Design review of an antibody Fv against Alba

The target was the DNA/RNA-binding protein Alba from unclassified Methanomassiliicoccales.

Target sequence: MFEGNVMFVGKKPIMSYVLTAVPKLEELGGLTVRARGMSISKAVDIALILQDRYVKECHIDAIDIRTEVLDGENGEKVKVSSIEIRLSSPVTTAK

Starting Fv, numbered sequentially along each chain: VH: EVQLVESGGGLVQPGGSLRLSCAASGYTSKYFANHWVRQAPGKGLEWVGYNSPYDGDTNYNEKFKGRFTISSDKSKNTAYLQMNSLRAEDTAVYYCSRGYPYGPFFYWGQGTLVTVSS VL: DIQMTQSPSSLSASVGDRVTITCRASQALDGFLAWYQQKPGKAPKLLIYSTEILQTGVPSRFSGSGSGTDFTLTISSLQPEDFATYYCQEEYNGVLTFGQGTKVEIK

Backbone model:
């Protein structure tokens, strides 16, 4: 699920990502949510739930969208959309 | 090691009031809320509500709105449940718990018994 | 009204058995459901949250799964310390609701 402060969104339930992300965001002060294709809407939902319900002081600093080229079934190149959503929050002792 | 200890339970007459306390030791996330959950004798668990010291957010099971109030004192690391207009059906063990406002309940006290009887 | 229905209400099982408890939510959920264990005279203890995440210190014989309205808690090989009452819990629109509980007893 995580590599450092990057969370890769797959087929797990949305709240599985949200609830594991909250302590990471609290600990690290930052988190990147990354997804491809059909998981993109889920990544957006995760980021918004984190901001609206859990870490209400966090900020969406950047949203990067890209086309990625992957290998298809028959060796063909397949284009897929991807997203990276970068979040930041004040550390607990910042104030 | 997080520990939660409830106090203030006891016998009270119908129509009476009682304030429960939940003293906490150890660290929990600033995003955790102070929840109260009750369990009538031989029955299941019932969520009462929460108070979030982080942003002052509250929410209550509609069943208890207007009669029960949850508050906290950050300097004492203590949460409170003020119960008014008590009824016999409010007889239960009352647990304090800490977790996110929308769940789950990560830490629990051992409960304090409130008995509402003539 | 939000309702959580657990099945069965009770069961008898032997040490080593695989035990499955189900919880049906009144609304389709996208992955948030928690499971708690409660022994007589003790506070509940969180086992699983977000449908499938084991709380720290919970043995790997416990697992959770499900989606939509149907969720399960599985104990792969029942141990003597697992005889208890189990509750599911959901959140919907800020309201937290428990199932009615499932008592697991020694056969």
């Amino acid at each position: 699920m995580f590599e450092g402060n990057v969370m890769f969104v797959g087929k797990k339930p949305i709240m599985s990502y949200v609830l594991t992300a909250v302590p990471k965001l609290e600990e690290l002060g930052g988190l990147t949510v990354r997804a491809r294709g059909m998981s993109i809407s889920k990544a957006v939902d995760i980021a918004l739930i984190l901001q609206d319900r859990y870490v209400k002081e966090c900020h969406i600093d950047a949203i990067d969208i890209r086309t990625e080229v992957l290998d298809g079934e028959n060796g063909e190149k397949v284009k897929v959309s991807s997203i990276e959503i970068r979040l930041s929050s004040p550390v607990t002792t910042a104030k | 090691e997080v520990q939660l200890v409830e106090s203030g339970g006891g016998l009270v007459q119908p129509g009476g009031s009682l304030r429960l306390s939940c003293a906490a030791s150890g660290y929990t996330s600033k995003y955790f809320a102070n929840h109260w959950v009750r369990q009538a004798p031989g029955k299941g668990l019932e969520w009462v509500g929460y108070n979030s010291p982080y942003d002052g957010d509250t929410n209550y099971n509609e069943k208890f709105k207007g009669r029960f109030t949850i508050s906290s004192d950050k300097s004492k690391n203590t949460a409170y449940l003020q119960m008014n207009s008590l009824r016999a059906e409010d007889t239960a063990v009352y647990y304090c718990s800490r977790g996110y406002p929308y769940g789950p309940f990560f830490y629990w006290g051992q409960g304090t018994l409130v008995t509402v009887s003539s | 009204d939000i309702q959580m229905t657990q099945s069965p209400s009770s069961l008898s099982a032997s040490v080593g058995d695989r035990v499955t408890i189900t919880c049906r939510a009144s609304q389709a959920l996208d992955g948030f459901l928690a499971w708690y264990q409660q022994k007589p005279g003790k506070a509940p203890k969180l086992l699983i949250y977000s449908t499938e995440i084991l709380q720290t210190g919970v043995p790997s014989r416990f697992s959770g799964s499900g989606s939509g309205t149907d969720f399960t808690l599985t104990i792969s090989s029942l141990q003597p310390e697992d005889f208890a009452t189990y509750y599911c819990q959901e959140e919907y629109n800020g309201v937290l609701t428990f199932g009615q509980g499932t008592k697991v007893e020694i056969k």

All structures and binding changes described here were computed by a model, and none was measured.

In round 1, the heavy-chain F105L variant was predicted to engage the target less strongly than the starting design, which remained the template. Neither Phe105 nor Leu105, in CDR-H3, made steady contact with the target, so the contacts did not explain the loss.

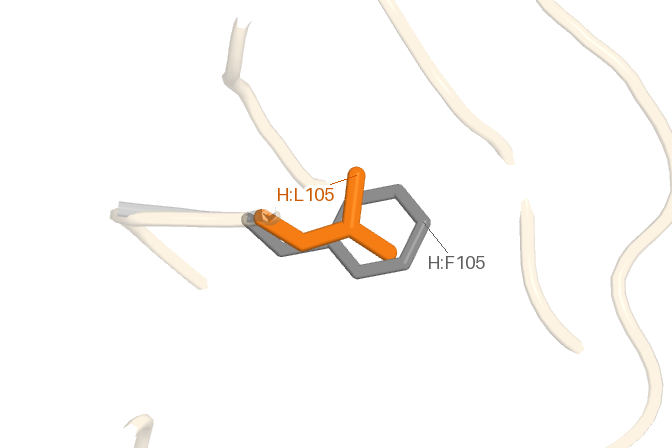
Heavy-chain F105L has no target residue near enough to draw; close-ups show old side chains in gray, new ones in orange and target residues in blue. Only one of the repeated predictions is pictured each time, with dashes for its possible hydrogen bonds; the description keeps to bonds found in a majority of the models.

In round 2, grafting heavy-chain Y27W and Y31F and light-chain D30E onto the template loosened its modelled grip, and the set was dropped. In CDR-H1, Trp27 lost the hydrogen bond to target Glu26, while Phe31 still rested against target Glu26 and Val55 but lost Glu57. Light-chain Glu30 gave up the packing against target Ile14. The missing tyrosine hydroxyls plausibly mattered on this acidic patch, though no substitution was isolated.

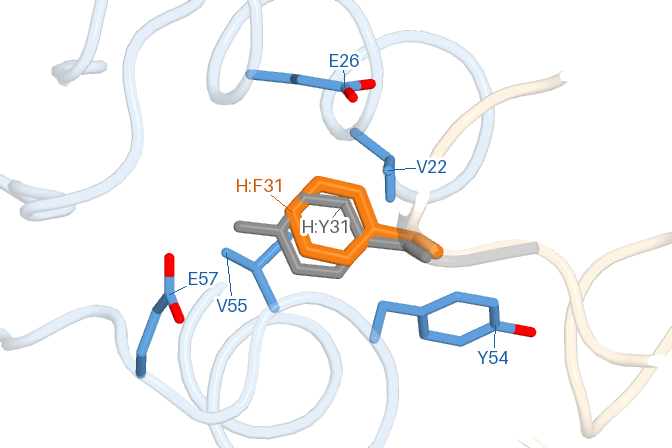
Heavy-chain Y31F is shown with target Val22, Glu26, Tyr54, Val55 and Glu57.

Round 3 combined heavy-chain Y54I, D55E, D57N and Y100F, and predicted affinity fell far below the template's. In the template, which was kept, CDR-H2 Tyr54 hydrogen-bonded to target Lys56 and Glu57, both aspartates paired with target Lys56, and CDR-H3 Tyr100 lay against target Leu19, Val22 and Tyr54. The variant could not be placed reliably, leaving its contacts unknown.

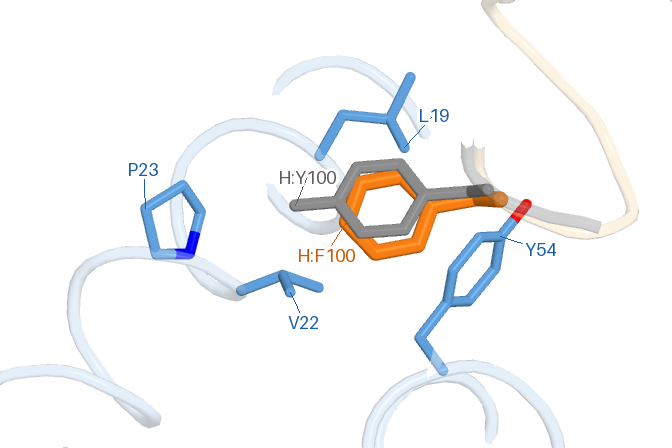
Heavy-chain Y100F is shown with target Leu19, Val22, Pro23 and Tyr54.

Round 4 checked heavy-chain F32Q with light-chain Y49W, I53E and L96F, and in silico the set looked like an upgrade. In the light chain, the larger framework Trp49 kept target Leu19 and also reached Ser16. CDR-L2 Glu53 preserved the isoleucine's packing against target Ser16, adding a hydrogen bond to it and a salt bridge to target Lys12. The other two positions made no steady contact before or after. Better charge pairing and broader packing were plausible causes, and all four substitutions entered the template.

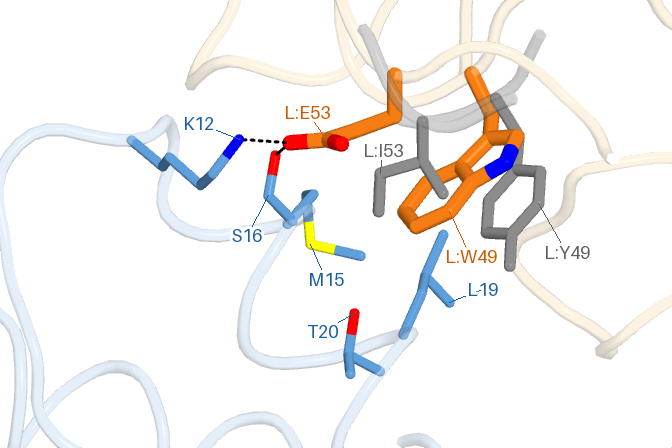
Light-chain Y49W and I53E are shown with target Lys12, Met15, Ser16, Leu19 and Thr20.

In round 5, the predicted outcome of heavy-chain N34D with light-chain F32G and T51E was an improvement, and all three were carried forward. CDR-L1 Phe32 had covered target Met15 and Leu19, whereas glycine only grazed Met15. However, CDR-L2 Glu51 gained contact with target Pro13, and light-chain Asp30 settled against target Ile14 and hydrogen-bonded to its backbone. Heavy-chain position 34 had no steady contact either way. Removing the ring may have let the light-chain loops seat better, but this was not tested alone.

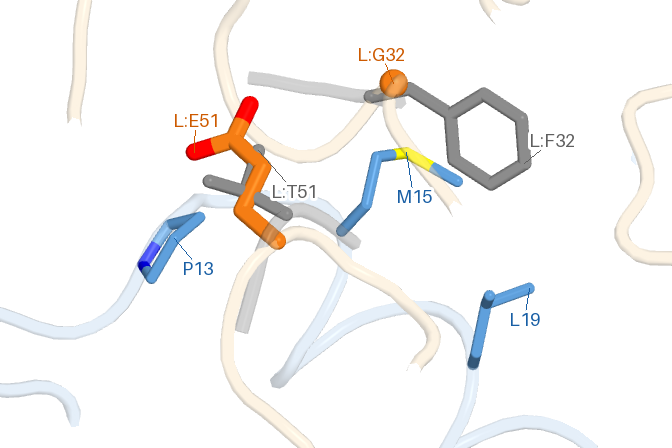
Light-chain F32G and T51E are shown with target Pro13, Met15 and Leu19.

In round 6, a variant with heavy-chain Y102V and the light-chain reversions W49Y and E53I was predicted to engage far less strongly than the template, and was discarded. It removed the CDR-H3 ring lying against target Arg53 and Tyr54, shrank the ring on target Leu19 and took away an acid paired with target Lys12. No dependable complex emerged to show which loss mattered most.

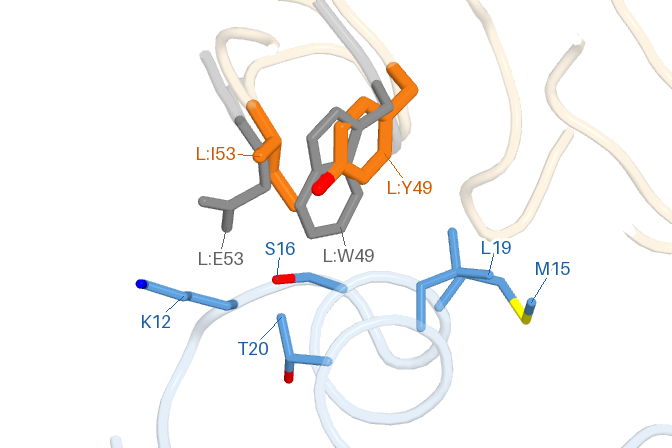
Light-chain W49Y and E53I are shown with target Lys12, Met15, Ser16, Leu19 and Thr20.

In round 7, adding heavy-chain Y27R left the modelled grip about the same, so the template stood. Tyr27 only brushed target Glu26 in this template, and arginine formed no steady contact despite its complementary charge. Light-chain Asp30 also lost its hold on target Ile14, without an evident net cost.

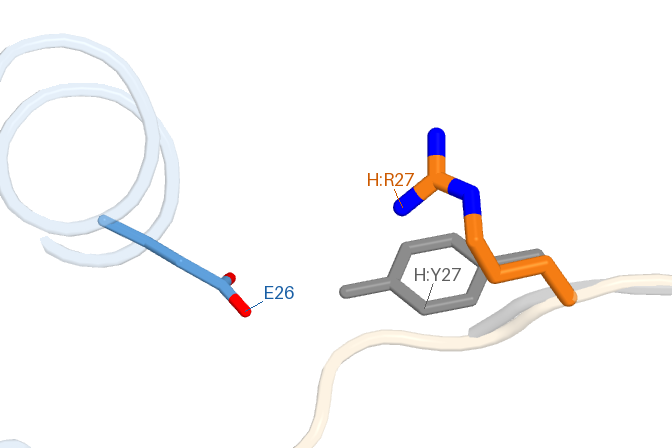
Heavy-chain Y27R is shown with target Glu26.

Round 8 retried heavy-chain F105L, and computed affinity improved over the template, so Leu105 was adopted. Again, neither side chain steadily touched the target. Elsewhere in the heavy chain, Tyr31 gained packing against target Tyr54, the binder's own Tyr54 gained packing and a backbone hydrogen bond with target Lys56, and Asp57 lost its salt bridge to that lysine. The contrast with round 1 suggested an indirect effect on loop seating that depended on the intervening substitutions.

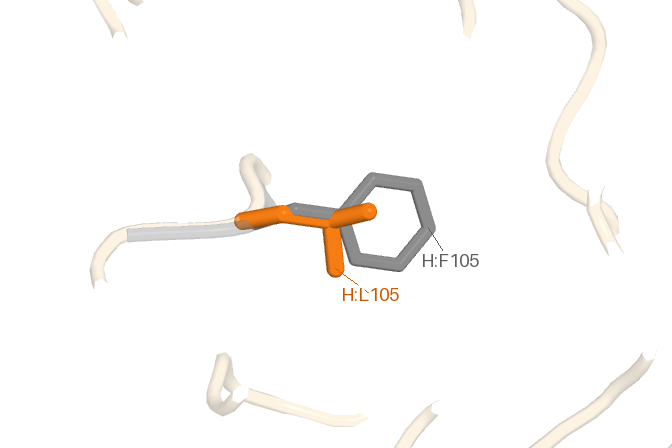
Heavy-chain F105L is shown with no target residue close enough to draw.

Round 9 checked heavy-chain K30R and Y31N with light-chain S50W, which looked like a large downgrade in silico and was not kept. Heavy-chain Lys30 and Tyr31 had both held target Glu26 and Glu57, and light-chain Ser50 had fitted against target Met15 and Ser16, hydrogen-bonding to the latter. Asparagine offers less packing surface and tryptophan may have crowded the serine's site, but the variant's placement was too uncertain to confirm either idea.

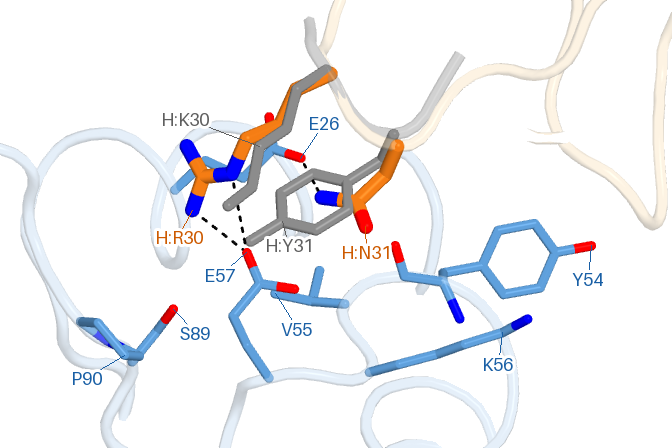
Heavy-chain Y31N and K30R are shown with target residues including Glu26, Tyr54, Val55, Lys56 and Glu57.

In round 10, the computed result of heavy-chain Y54F, Y102F and P104L with light-chain S50Q was a large loss, leaving the template in place. The phenylalanines removed hydroxyls from rings beside target Lys56 and Glu57, and Arg53 and Tyr54, respectively. Leucine replaced a rigid CDR-H3 proline on target Leu19, and glutamine lengthened the side chain at target Ser16. Without a reliable structure, these effects could not be separated.

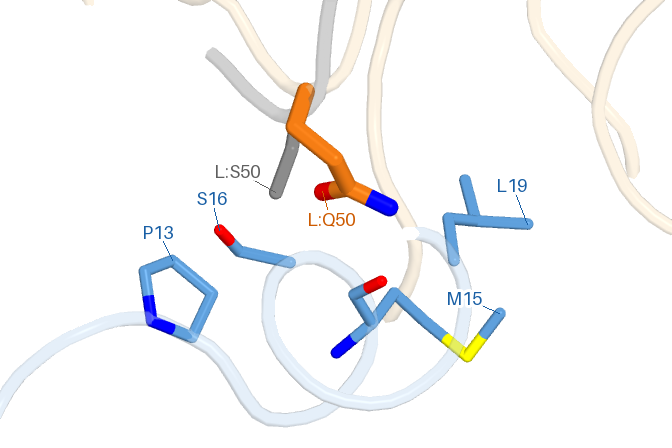
Light-chain S50Q is shown with target Pro13, Met15, Ser16 and Leu19.

In round 11, the light-chain N93Y variant was predicted to engage less strongly than the template and was set aside. CDR-L3 Asn93 had hydrogen-bonded to target Arg53, which tyrosine scarcely reached, and light-chain Trp49 lost contact with target Ser16. A compact polar group appeared to suit this arginine better than a bulky ring.

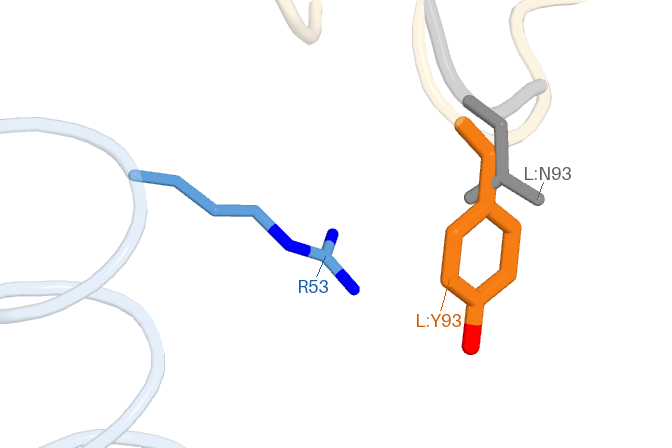
Light-chain N93Y is shown with target Arg53.

In round 12, placing heavy-chain Y54L on the template loosened its predicted grip, and it was not retained. The tyrosine had lain against target Lys56 and Glu57, hydrogen-bonding to the Lys56 backbone and to Glu57. Leucine, whose side chain cannot form such bonds, merely skimmed Glu57, and heavy-chain Lys30 lost its backbone hydrogen bond to target Glu26. The site seemed to reward a ring that could both pack and hydrogen-bond.

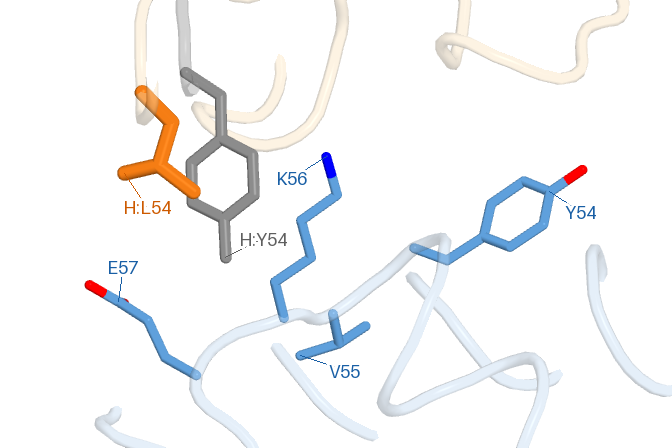
Heavy-chain Y54L is shown with target Tyr54, Val55, Lys56 and Glu57.

Round 13 combined heavy-chain Y27R, S29R and Y54L with light-chain W49Y, and computed affinity declined sharply, so the template was unchanged. Heavy-chain Tyr27 and Ser29 had both hydrogen-bonded to target Glu26, and light-chain Trp49 had spanned target Ser16 and Leu19. The variant had no trustworthy placement. Its loss exceeded that of Y54L alone, suggesting an added cost from the accompanying substitutions.

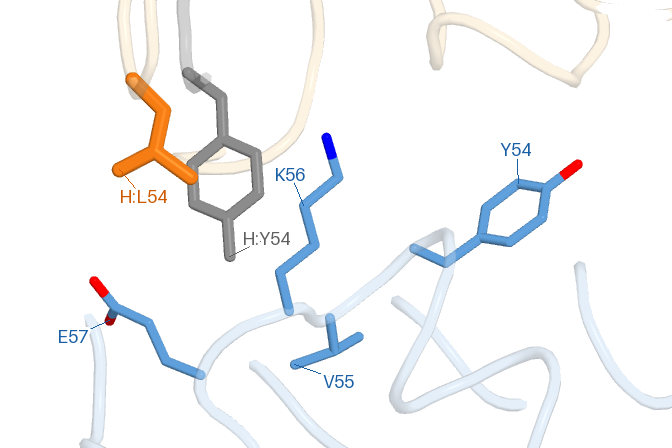
Heavy-chain Y54L from this combination is shown with target Tyr54, Val55, Lys56 and Glu57.

Round 14 checked heavy-chain Y54V, which looked like a downgrade in silico and was dropped. Valine kept none of the tyrosine's steady contacts with target Lys56 and Glu57, and light-chain Trp49 slipped off target Ser16. As with leucine, a smaller aliphatic side chain apparently lacked the necessary reach and polarity.

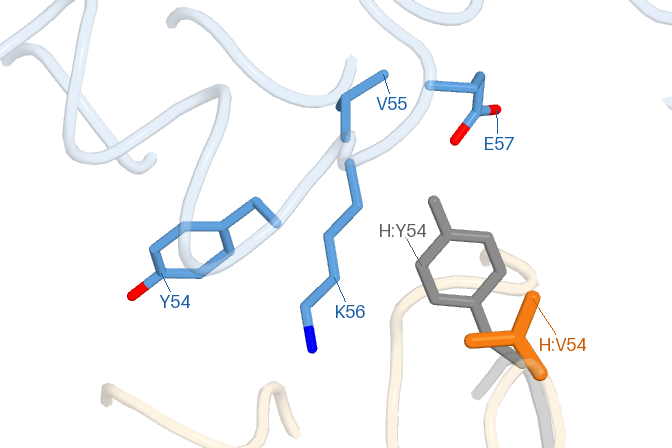
Heavy-chain Y54V is shown with target Tyr54, Val55, Lys56 and Glu57.

In round 15, the predicted outcome of heavy-chain S29N and Y54L with light-chain W49F and E53D was a large loss, and the template stayed. Besides removing the CDR-H2 tyrosine, the set altered a hydrogen-bond partner of target Glu26, reduced the ring over target Ser16 and Leu19, and shortened an acid reaching target Lys12. Length may have mattered even where chemistry was conserved, although the new contacts could not be established.

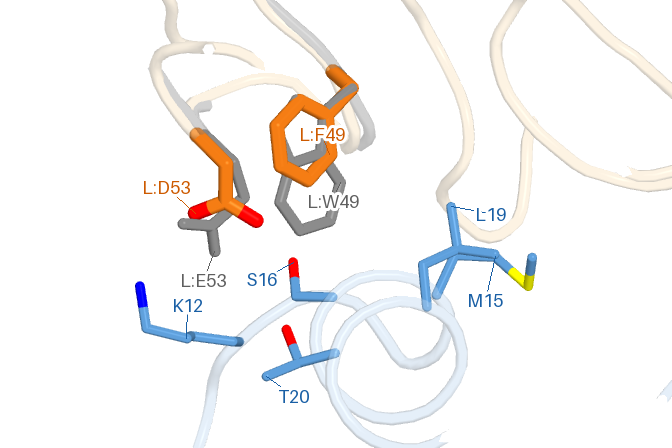
Light-chain E53D and W49F, laid onto the template's pose, are shown with target Lys12, Met15, Ser16, Leu19 and Thr20.

In round 16, the variant with heavy-chain K30M and Y54F and light-chain G31R and S50L was predicted to engage far less strongly than the template, and was rejected. The heavy-chain substitutions removed a charge and a hydroxyl beside target Glu57. In the light chain, leucine removed the hydroxyl at target Ser16, and arginine added bulk where glycine had lightly touched target Pro13 and Met15. Lost polar bonds or crowding could have contributed, but no convincing complex was obtained.

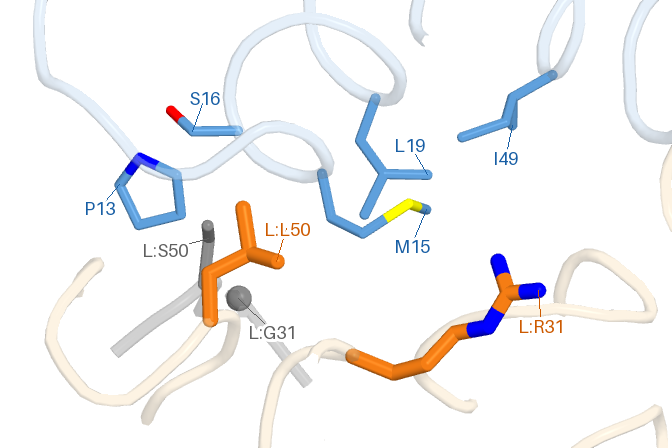
Light-chain S50L and G31R are shown with target Pro13, Met15, Ser16, Leu19 and Ile49.

In round 17, grafting heavy-chain Y102N and P104H and light-chain G31S onto the template greatly loosened its modelled grip, and none was kept. Heavy-chain Tyr102 had rested on target Arg53 and Tyr54, and Pro104 on target Leu19, while light-chain Gly31 had little contact. Polar replacements may have spoiled the CDR-H3 packing, though the variant could not be positioned with confidence.

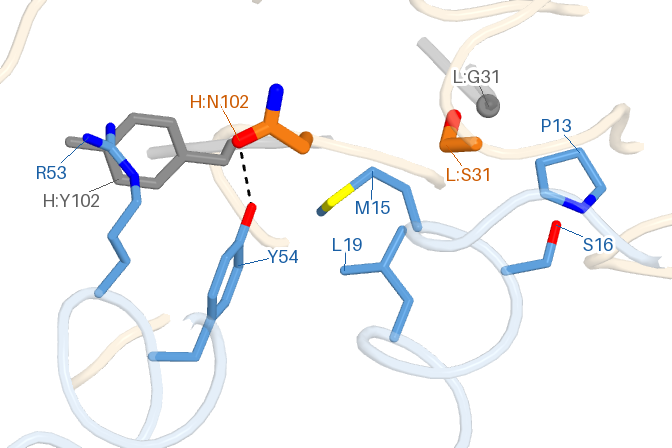
Heavy-chain Y102N and light-chain G31S are shown with target Pro13, Met15, Ser16, Leu19, Arg53 and Tyr54.

The best design was the round 8 template, with a confidently modelled interface and predicted binding far better than at the start. It carried heavy-chain F32Q, N34D and F105L and light-chain F32G, Y49W, T51E, I53E and L96F.

Final Fv: VH: EVQLVESGGGLVQPGGSLRLSCAASGYTSKYQADHWVRQAPGKGLEWVGYNSPYDGDTNYNEKFKGRFTISSDKSKNTAYLQMNSLRAEDTAVYYCSRGYPYGPLFYWGQGTLVTVSS VL: DIQMTQSPSSLSASVGDRVTITCRASQALDGGLAWYQQKPGKAPKLLIWSEEELQTGVPSRFSGSGSGTDFTLTISSLQPEDFATYYCQEEYNGVFTFGQGTKVEIK

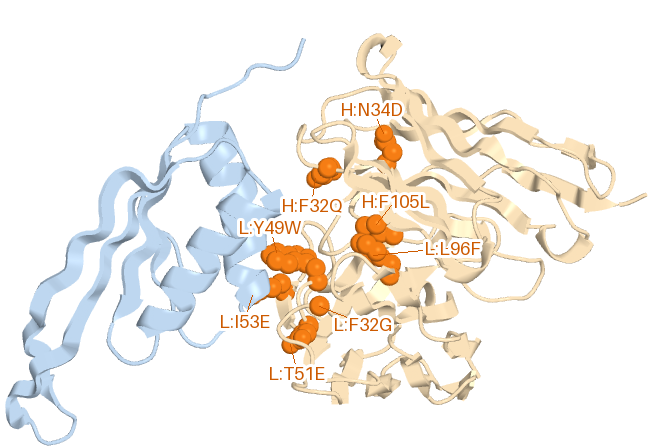
The final complex is shown with the target in pale blue, the binder in pale orange and side chains changed from the start as orange spheres.

On the heavy chain, the predictions favored hydrogen-bonding and charged groups around target Glu26, Lys56 and Glu57, supplied by Tyr27, Ser29, Lys30, Tyr31, Tyr54 and Asp55. Heavy-chain Tyr54 had the clearest support from single substitutions, whereas position 27 tolerated arginine. The favored CDR-H3 laid the rings of Tyr100, Tyr102 and Pro104 across target Leu19, Val22, Arg53 and Tyr54.

On the light chain, the predictions favored the acids Glu52 and Glu53 near target Lys12, Asp30 at target Ile14, a broad Trp49 and small polar Ser50 around target Ser16, and a compact Asn93 at target Arg53. They disfavored aliphatic residues at heavy-chain 54 and tyrosine at light-chain 93. On the weaker evidence of combined substitutions, they also disfavored enlarging light-chain Ser50 or replacing the contacting CDR-H3 rings. Heavy-chain Leu105 was favored only in the later background, so a substitution outside the contact surface could merit another look once the template has changed.